Interviewer: The target is a DUF4351 domain-containing protein from the cyanobacterium Oscillatoria sp. FACHB-1406, possibly one domain of a longer chain. The binder is a nanobody, numbered straight along its chain.
Target sequence: MFESALLEVVETVETETEQSEVEKRLQEGQRKQRQEDILRILEVRFNEVPRQLRERIGAIEDLEVLGTLLIQAVTAQSLDVFESIFYN
Starting binder sequence: EVQLVESGGGLVQAGGSLRLFCAASGFTVSRAFMAWLRQAPGKRREWVALILGNGITAYADSVKDRFTISRDNAKNTVSLQMNSLKPEDTAIYFCARFGTGGPDLWGQGTQVTVSS

This is the structural model for those sequences.
């Protein structure tokens, strides 16, 4: 009885740890995909991504911020408008 | 062998419609970032439409509501439906795959000519 309960607790903790590592890898993949898609959109629309802007986008880890930037990369009227997000 | 081949161009009267096709080989379009661009004689190449790997699309203001980009994963093609065509749409249309540093694969282009 006690040995079975202890084994179940250990297996549950190990399973939860493995799920946490999978979630971390999935979030990192989403981050990179959003960063890359932002850059691709800017290359299509504006034919350029200045080095400083590329570095700023590559440094953003917050998925919600990257999601907002993705929408703005599609909707901003100019590269200057898009860049203005970083200066205020 | 990785390549893009455009087709479907031609001569059409103003107000008419045309559908362009871009056939990919050597890679799958289902996850690729694809775009249509065009170049009129003596002008800079300009973007027309894009489609992300997740299916999000965007259009240049000059073609919005008239053109539709789509992907057919079974045929491994990207297409551009062009409605309400204007003489200003006359150009060579190119299909391209985009990486983070710009286009990394181009088709040969297909001519679209819109007569008044």
């Amino acid at each position: 009885m006690f040995e079975s309960a202890l084994l179940e607790v250990v297996e549950t903790v190990e399973t939860e740890t493995e799920q946490s590592e999978v979630e971390k890898r999935l979030q990192e993949g989403q981050r990179k995909q959003r960063q890359e898609d932002i850059l691709r959109i800017l290359e299509v629309r504006f034919n350029e991504v200045p080095r400083q802007l590329r570095e700023r986008i590559g440094a953003i880890e917050d998925l919600e911020v990257l999601g907002t930037l993705l929408i703005q990369a599609v909707t901003a009227q100019s590269l200057d408008v898009f860049e203005s997000i970083f200066y205020n | 062998e990785v390549q893009l081949v455009e087709s479907g161009g031609g001569l059409v009267q103003a107000g008419g419609s045309l559908r362009l096709f871009c056939a990919a080989s050597g890679f799958t379009v289902s996850r690729a970032f694809m775009a249509w661009l065009r170049q009129a004689p003596g002008k800079r190449r300009e973007w027309v439409a894009l489609i992300l790997g997740n299916g999000i699309t965007a259009y240049a203001d000059s073609v919005k509501d008239r053109f539709t980009i789509s992907r057919d994963n079974a045929k491994n093609t990207v297409s551009l439906q062009m409605n309400s065509l204007k003489p200003e749409d006359t150009a060579i249309y190119f299909c391209a795959r985009f990486g983070t540093g710009g286009p990394d694969l181009w088709g040969q282009g297909t001519q679209v000519t819109v007569s008044s």
What does the site look like?

Designer: It is a helical surface that mixes greasy and charged residues. L39, I41, V44, L70 and V74 are the greasy part; R40, R45 and R54 carry positive charge, and E36, D37 and E43 negative. Both the structures and the binding effects discussed here are computed, and no experiment has tested them.

Interviewer: How does the starting binder sit on it?

Designer: In the model, F33 in CDR1 lies against the target's R40, I41 and V44. From CDR2, L50 meets V44, and L52 meets D37 and I41. In CDR3, F98 covers E43 and V44 while its backbone hydrogen-bonds to R40, and T100 touches E36, L39 and R40, with a backbone hydrogen bond to R54. A35, W47 and A58 add smaller greasy contacts.

Interviewer: Take CDR3 first. What do F98I and G99Y do together?

Designer: This candidate comes out far behind in the prediction, so the parent sequence stays. F98 holds E43 and V44, while G99 only grazes R40. The model gives no trustworthy placement for I98 or Y99, so the contacts can't say which mutation hurts.

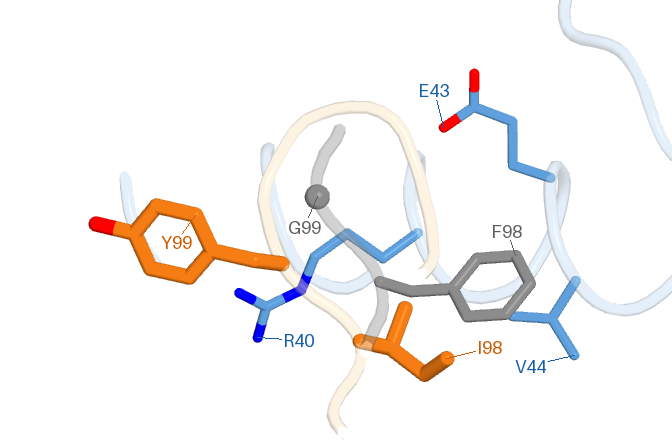
Binder mutations F98I and G99Y near target residues R40, E43 and V44; old side chains are gray, new ones orange and target residues blue. The close-ups each come from a single predicted structure, whose polar contacts are dashed; only those that persist from model to model count as bonds in the text.

Interviewer: Next, L52I in CDR2 with G99Q in CDR3?

Designer: The pair is expected to hurt binding badly, and the parent sequence is kept. I52 still touches D37 but trades I41 for L70, and Q99 finds no lasting partner. F98 also loses its backbone hydrogen bond to R40 and its contact with E43. CDR3 seems to lose its hold, though the two mutations can't be separated.

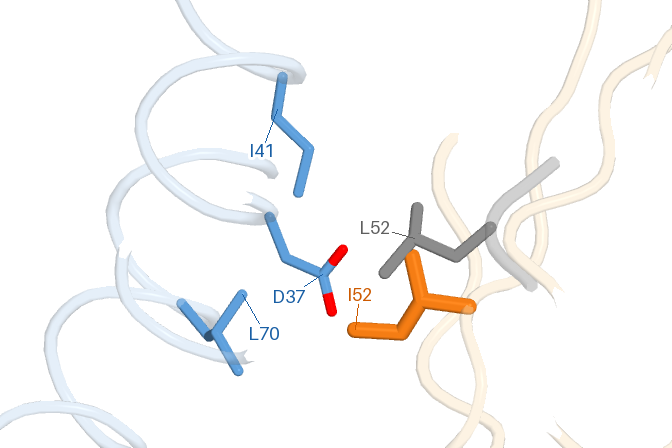
Binder mutation L52I near target residues D37, I41 and L70.

Interviewer: And G99M alone?

Designer: It scores below the parent sequence, which carries on. M99 grazes R40 just as G99 does, so a much larger side chain gains no real contact. Perhaps its bulk costs something here, but the contacts don't show it.

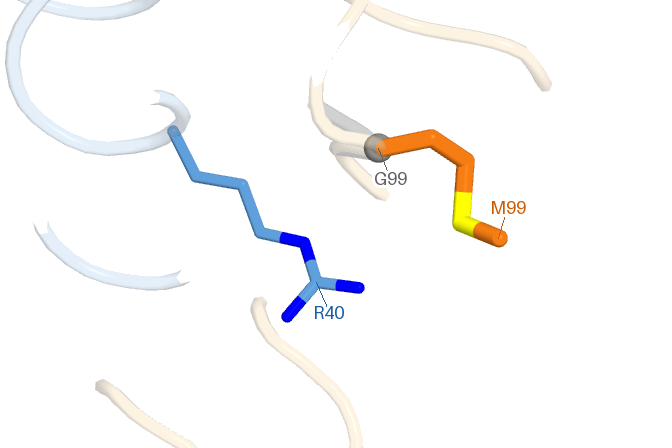
Binder mutation G99M near target residue R40.

Interviewer: What about F33L with F98H, one aromatic replaced in each of two loops?

Designer: The model rates this candidate less likely to bind, and it is dropped. L33 keeps R40 and I41 but loses V44. H98 keeps V44 but gives up E43 and the backbone hydrogen bond to R40. Both new side chains are smaller, which may leave the surface less well covered; the shares of blame are unknown.

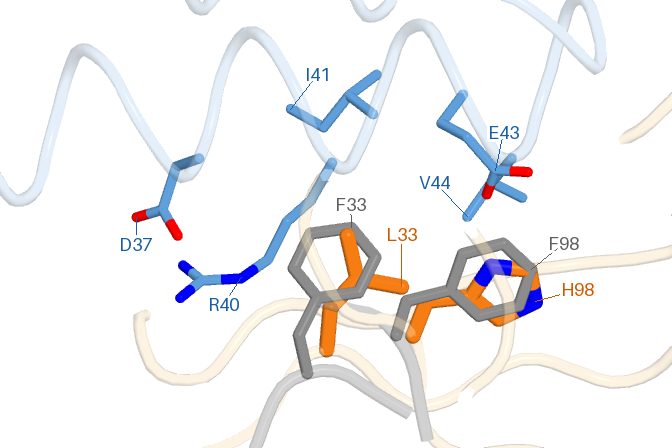
Binder mutations F33L and F98H near target residues D37, R40, I41, E43 and V44.

Interviewer: Now G53S in CDR2 and G101R in CDR3?

Designer: Together they come out ahead in the prediction and become the parent sequence. S53 merely grazes Q33, where G53 has no steady contact. R101 lies against R54, where G101 only brushes E43 and R54. Those two arginines carry like charges, which should repel, so the contacts don't fully explain the gain. The extra reach of the long side chain may help.

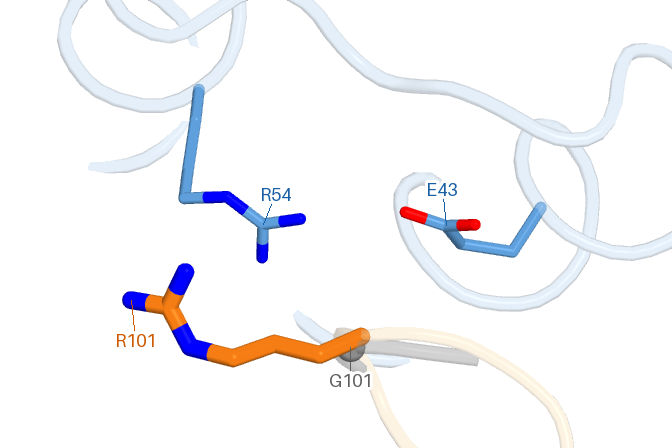
Binder mutation G101R near target residues E43 and R54.

Interviewer: On that parent, F98W with R101S?

Designer: That pair is computed to be unfavorable, so R101 and F98 both stay. W98 keeps the backbone hydrogen bond to R40 and the contact with V44, but swaps E43 for R40's side chain. S101 loses R54 and only grazes E43. T100 also lets go of L39 and R40, perhaps because the larger ring shifts the loop, though either mutation could be responsible.

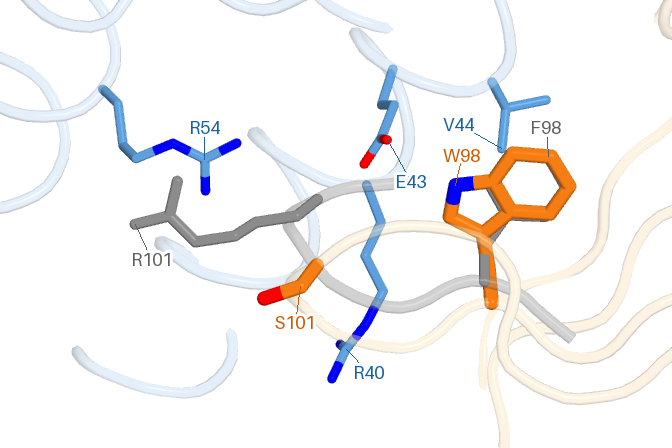
Binder mutations F98W and R101S near target residues R40, E43, V44 and R54.

Interviewer: F33H, on its own?

Designer: It falls far below the parent sequence, which is unchanged. F33 rests on R40, I41 and V44, but H33 has no reliable modeled position. A plausible reason is that histidine is more polar than phenylalanine and suits I41 and V44 less well.

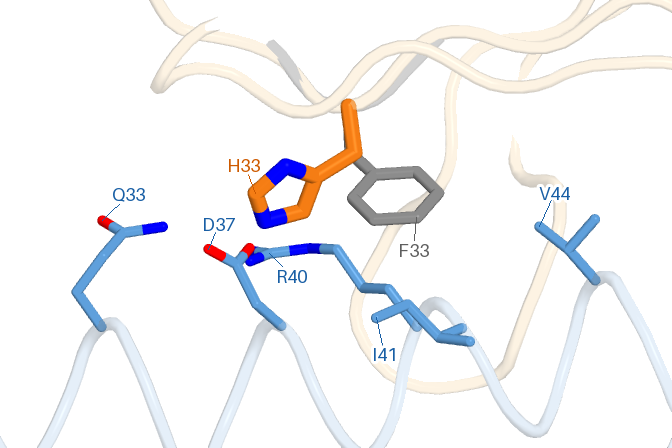
Binder mutation F33H, laid onto the earlier design's pose, near target residues Q33, D37, R40, I41 and V44.

Interviewer: And F98Y, again a single mutation?

Designer: It is expected to help, and Y98 joins the parent sequence. The listed contacts are identical: the backbone hydrogen bond to R40, plus E43 and V44. What changes is a hydroxyl on a ring of the same size, and that added polarity may suit a spot between charged R40 and E43.

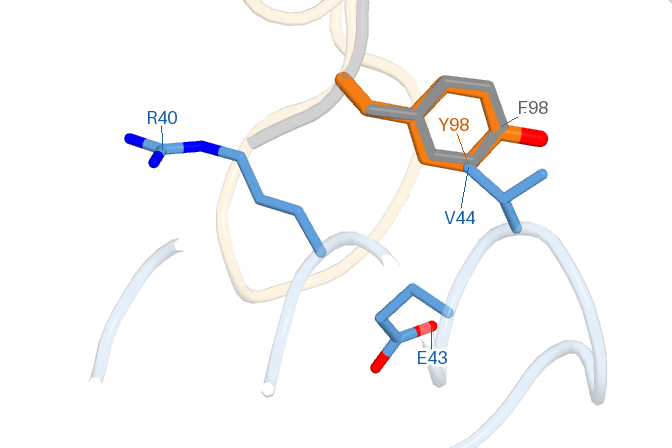
Binder mutation F98Y near target residues R40, E43 and V44.

Interviewer: G99F and T100N, side by side in CDR3?

Designer: The model puts this candidate far behind, and it goes no further. F99 takes up a backbone hydrogen bond to R40, but Y98 loses its own. N100 only grazes R40, whereas T100 reaches E36, L39 and R40 and hydrogen-bonds to R54 through its backbone. The loop appears to have moved, and the bulk of F99 may be why, but the pair can't be untangled.

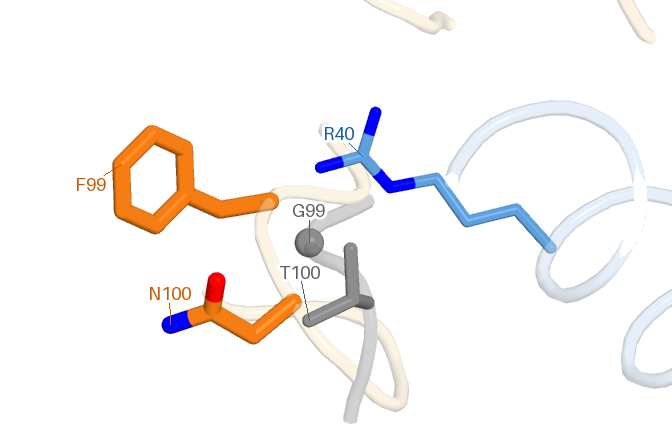
Binder mutations G99F and T100N near target residue R40, with the old binder laid onto the new pose.

Interviewer: L52M together with Y98W?

Designer: Binding is predicted to be much less likely, so the parent sequence holds. Yet no listed contact disappears: M52 keeps D37 and I41 and adds L70, while W98 keeps everything Y98 has and adds R40's side chain. The contacts leave this result unexplained.

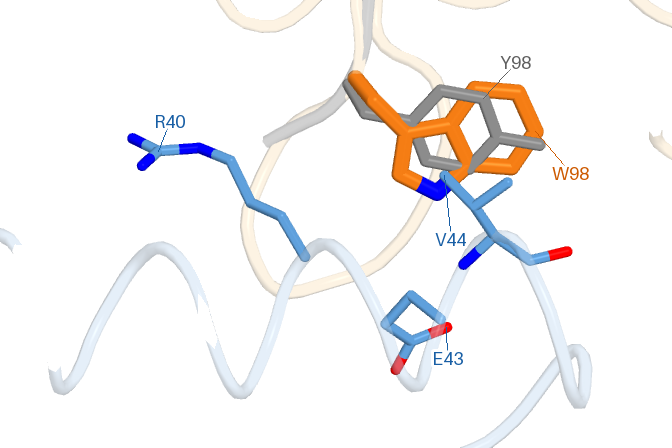
Binder mutation Y98W near target residues R40, E43 and V44.

Interviewer: Then L50K with S53R, two positive charges in CDR2?

Designer: They are computed to be strongly unfavorable, and neither is kept. L50 sits on V44 and S53 grazes Q33, but neither new side chain gets a trustworthy position. A likely factor is that a charged lysine is a poor replacement for a greasy side chain facing V44.

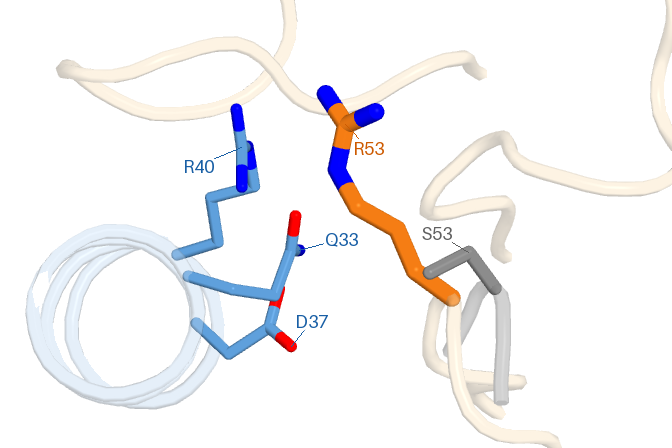
Binder mutation S53R, laid onto the earlier design's pose, near target residues Q33, D37 and R40.

Interviewer: L50F with L52M?

Designer: This candidate scores above the parent sequence and replaces it. F50 moves from V44 to I41, and M52 keeps D37 while trading I41 for L70. A35 loses V44 and A58 loses V74, so the gain comes despite some lost contacts. Two larger greasy side chains may cover this patch better, but only the pair is tested.

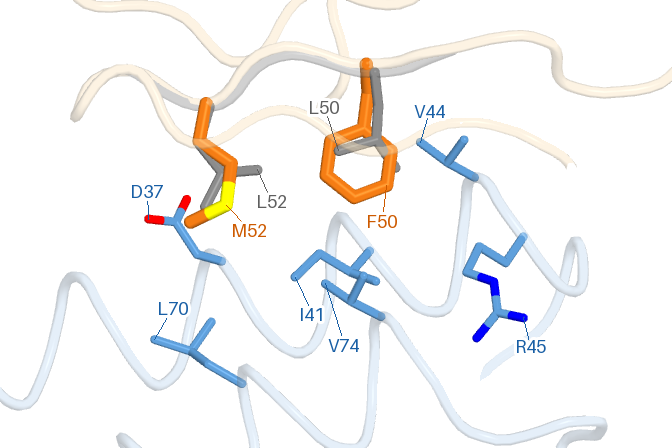
Binder mutations L50F and L52M near target residues D37, I41, V44, R45, L70 and V74.

Interviewer: With those in place, F33Y?

Designer: It is expected to hurt a great deal, and F33 remains. Y33 keeps R40 and I41 but loses V44. The ring is still there, so the added polar hydroxyl is the likely problem beside greasy neighbors.

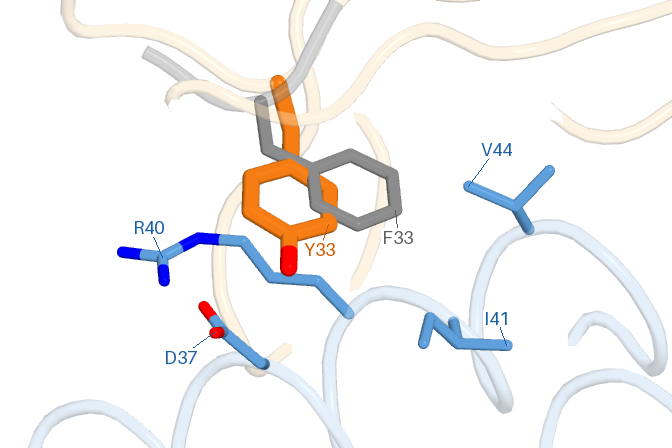
Binder mutation F33Y near target residues D37, R40, I41 and V44.

Interviewer: Y98R, which puts a positive charge near E43?

Designer: The prediction places it far behind, leaving Y98 in the parent sequence. R98 does form a salt bridge with E43, and it keeps V44 and the backbone hydrogen bond to R40. Apparently that new charge pair doesn't make up for the lost aromatic ring.

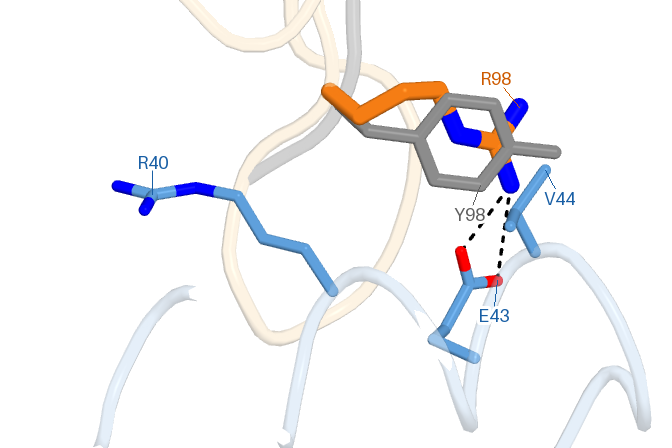
Binder mutation Y98R near target residues R40, E43 and V44.

Interviewer: Y98D with G102R?

Designer: Much less likely to bind, by the model, so both are discarded. Y98 has its usual contacts and G102 just grazes E43, but neither replacement has a dependable position. Aspartate is small and negative, which should sit badly near E43, though G102R may share the blame.

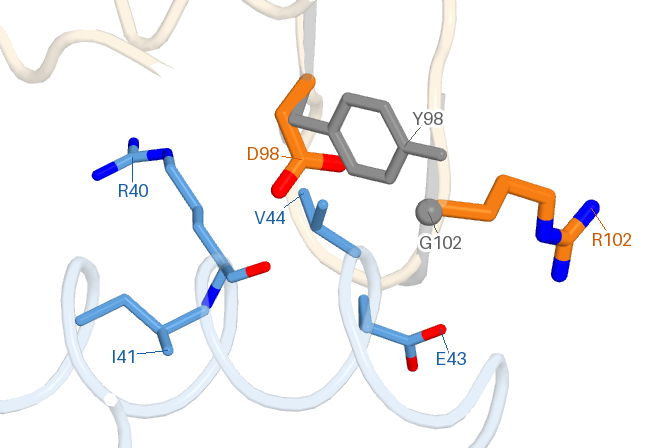
Binder mutations Y98D and G102R, laid onto the earlier design's pose, near target residues R40, I41, E43 and V44.

Interviewer: Last, F33W?

Designer: It drops well below the parent sequence, which stands. W33 holds R40 and I41 and gains D37, but loses V44. Y98 and T100 also lose their backbone hydrogen bonds, to R40 and R54. The larger ring may push CDR3 out of place.

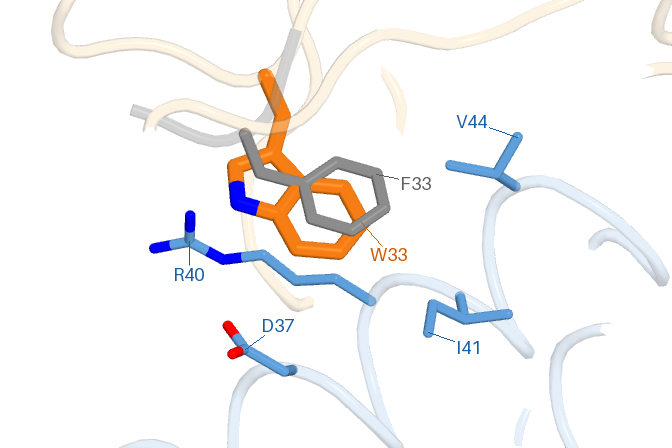
Binder mutation F33W near target residues D37, R40, I41 and V44.

Interviewer: So which sequence ends up best?

Designer: The one with L50F, L52M, G53S, F98Y and G101R. It is predicted to be far better than the starting binder, and its modeled interface is confident.
Final binder sequence: EVQLVESGGGLVQAGGSLRLFCAASGFTVSRAFMAWLRQAPGKRREWVAFIMSNGITAYADSVKDRFTISRDNAKNTVSLQMNSLKPEDTAIYFCARYGTRGPDLWGQGTQVTVSS

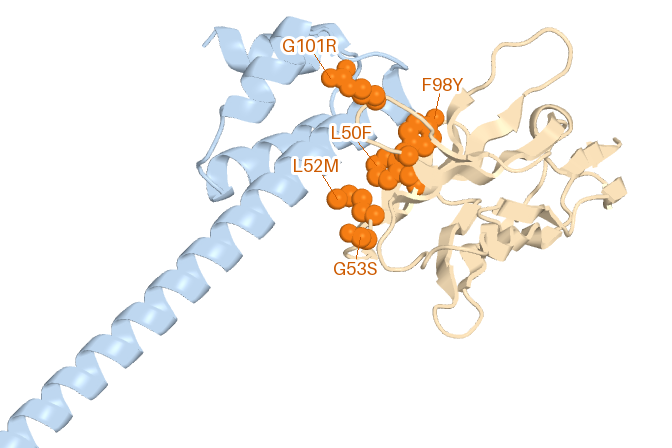
The whole final complex, with the target in pale blue, the binder in pale orange and the side chains that differ from the start as orange spheres.

Interviewer: What does this target want from a binder?

Designer: The predictions favor phenylalanine at 33, against R40, I41 and V44. Histidine, tyrosine and tryptophan each fail there alone, and leucine fails alongside another mutation. Position 98 favors tyrosine, then phenylalanine, between R40, E43 and V44. Arginine alone does badly despite its salt bridge, and isoleucine, histidine, tryptophan and aspartate lose only in pairs, so the case against them is weaker.

In CDR2, large greasy side chains at 50 and 52 look best, with F50 on I41 and M52 on D37 and L70, though that rests on the pair. Lysine at 50 is best avoided, with the doubt that S53R came along with it.

Glycine at 99 is worth keeping: methionine loses alone, and tyrosine, glutamine and phenylalanine lose in company. T100 is worth keeping too, for its contacts with E36, L39, R40 and R54, although its one replacement came with G99F. R101 is favored more tentatively, since it arrived with G53S and sits near the like-charged R54.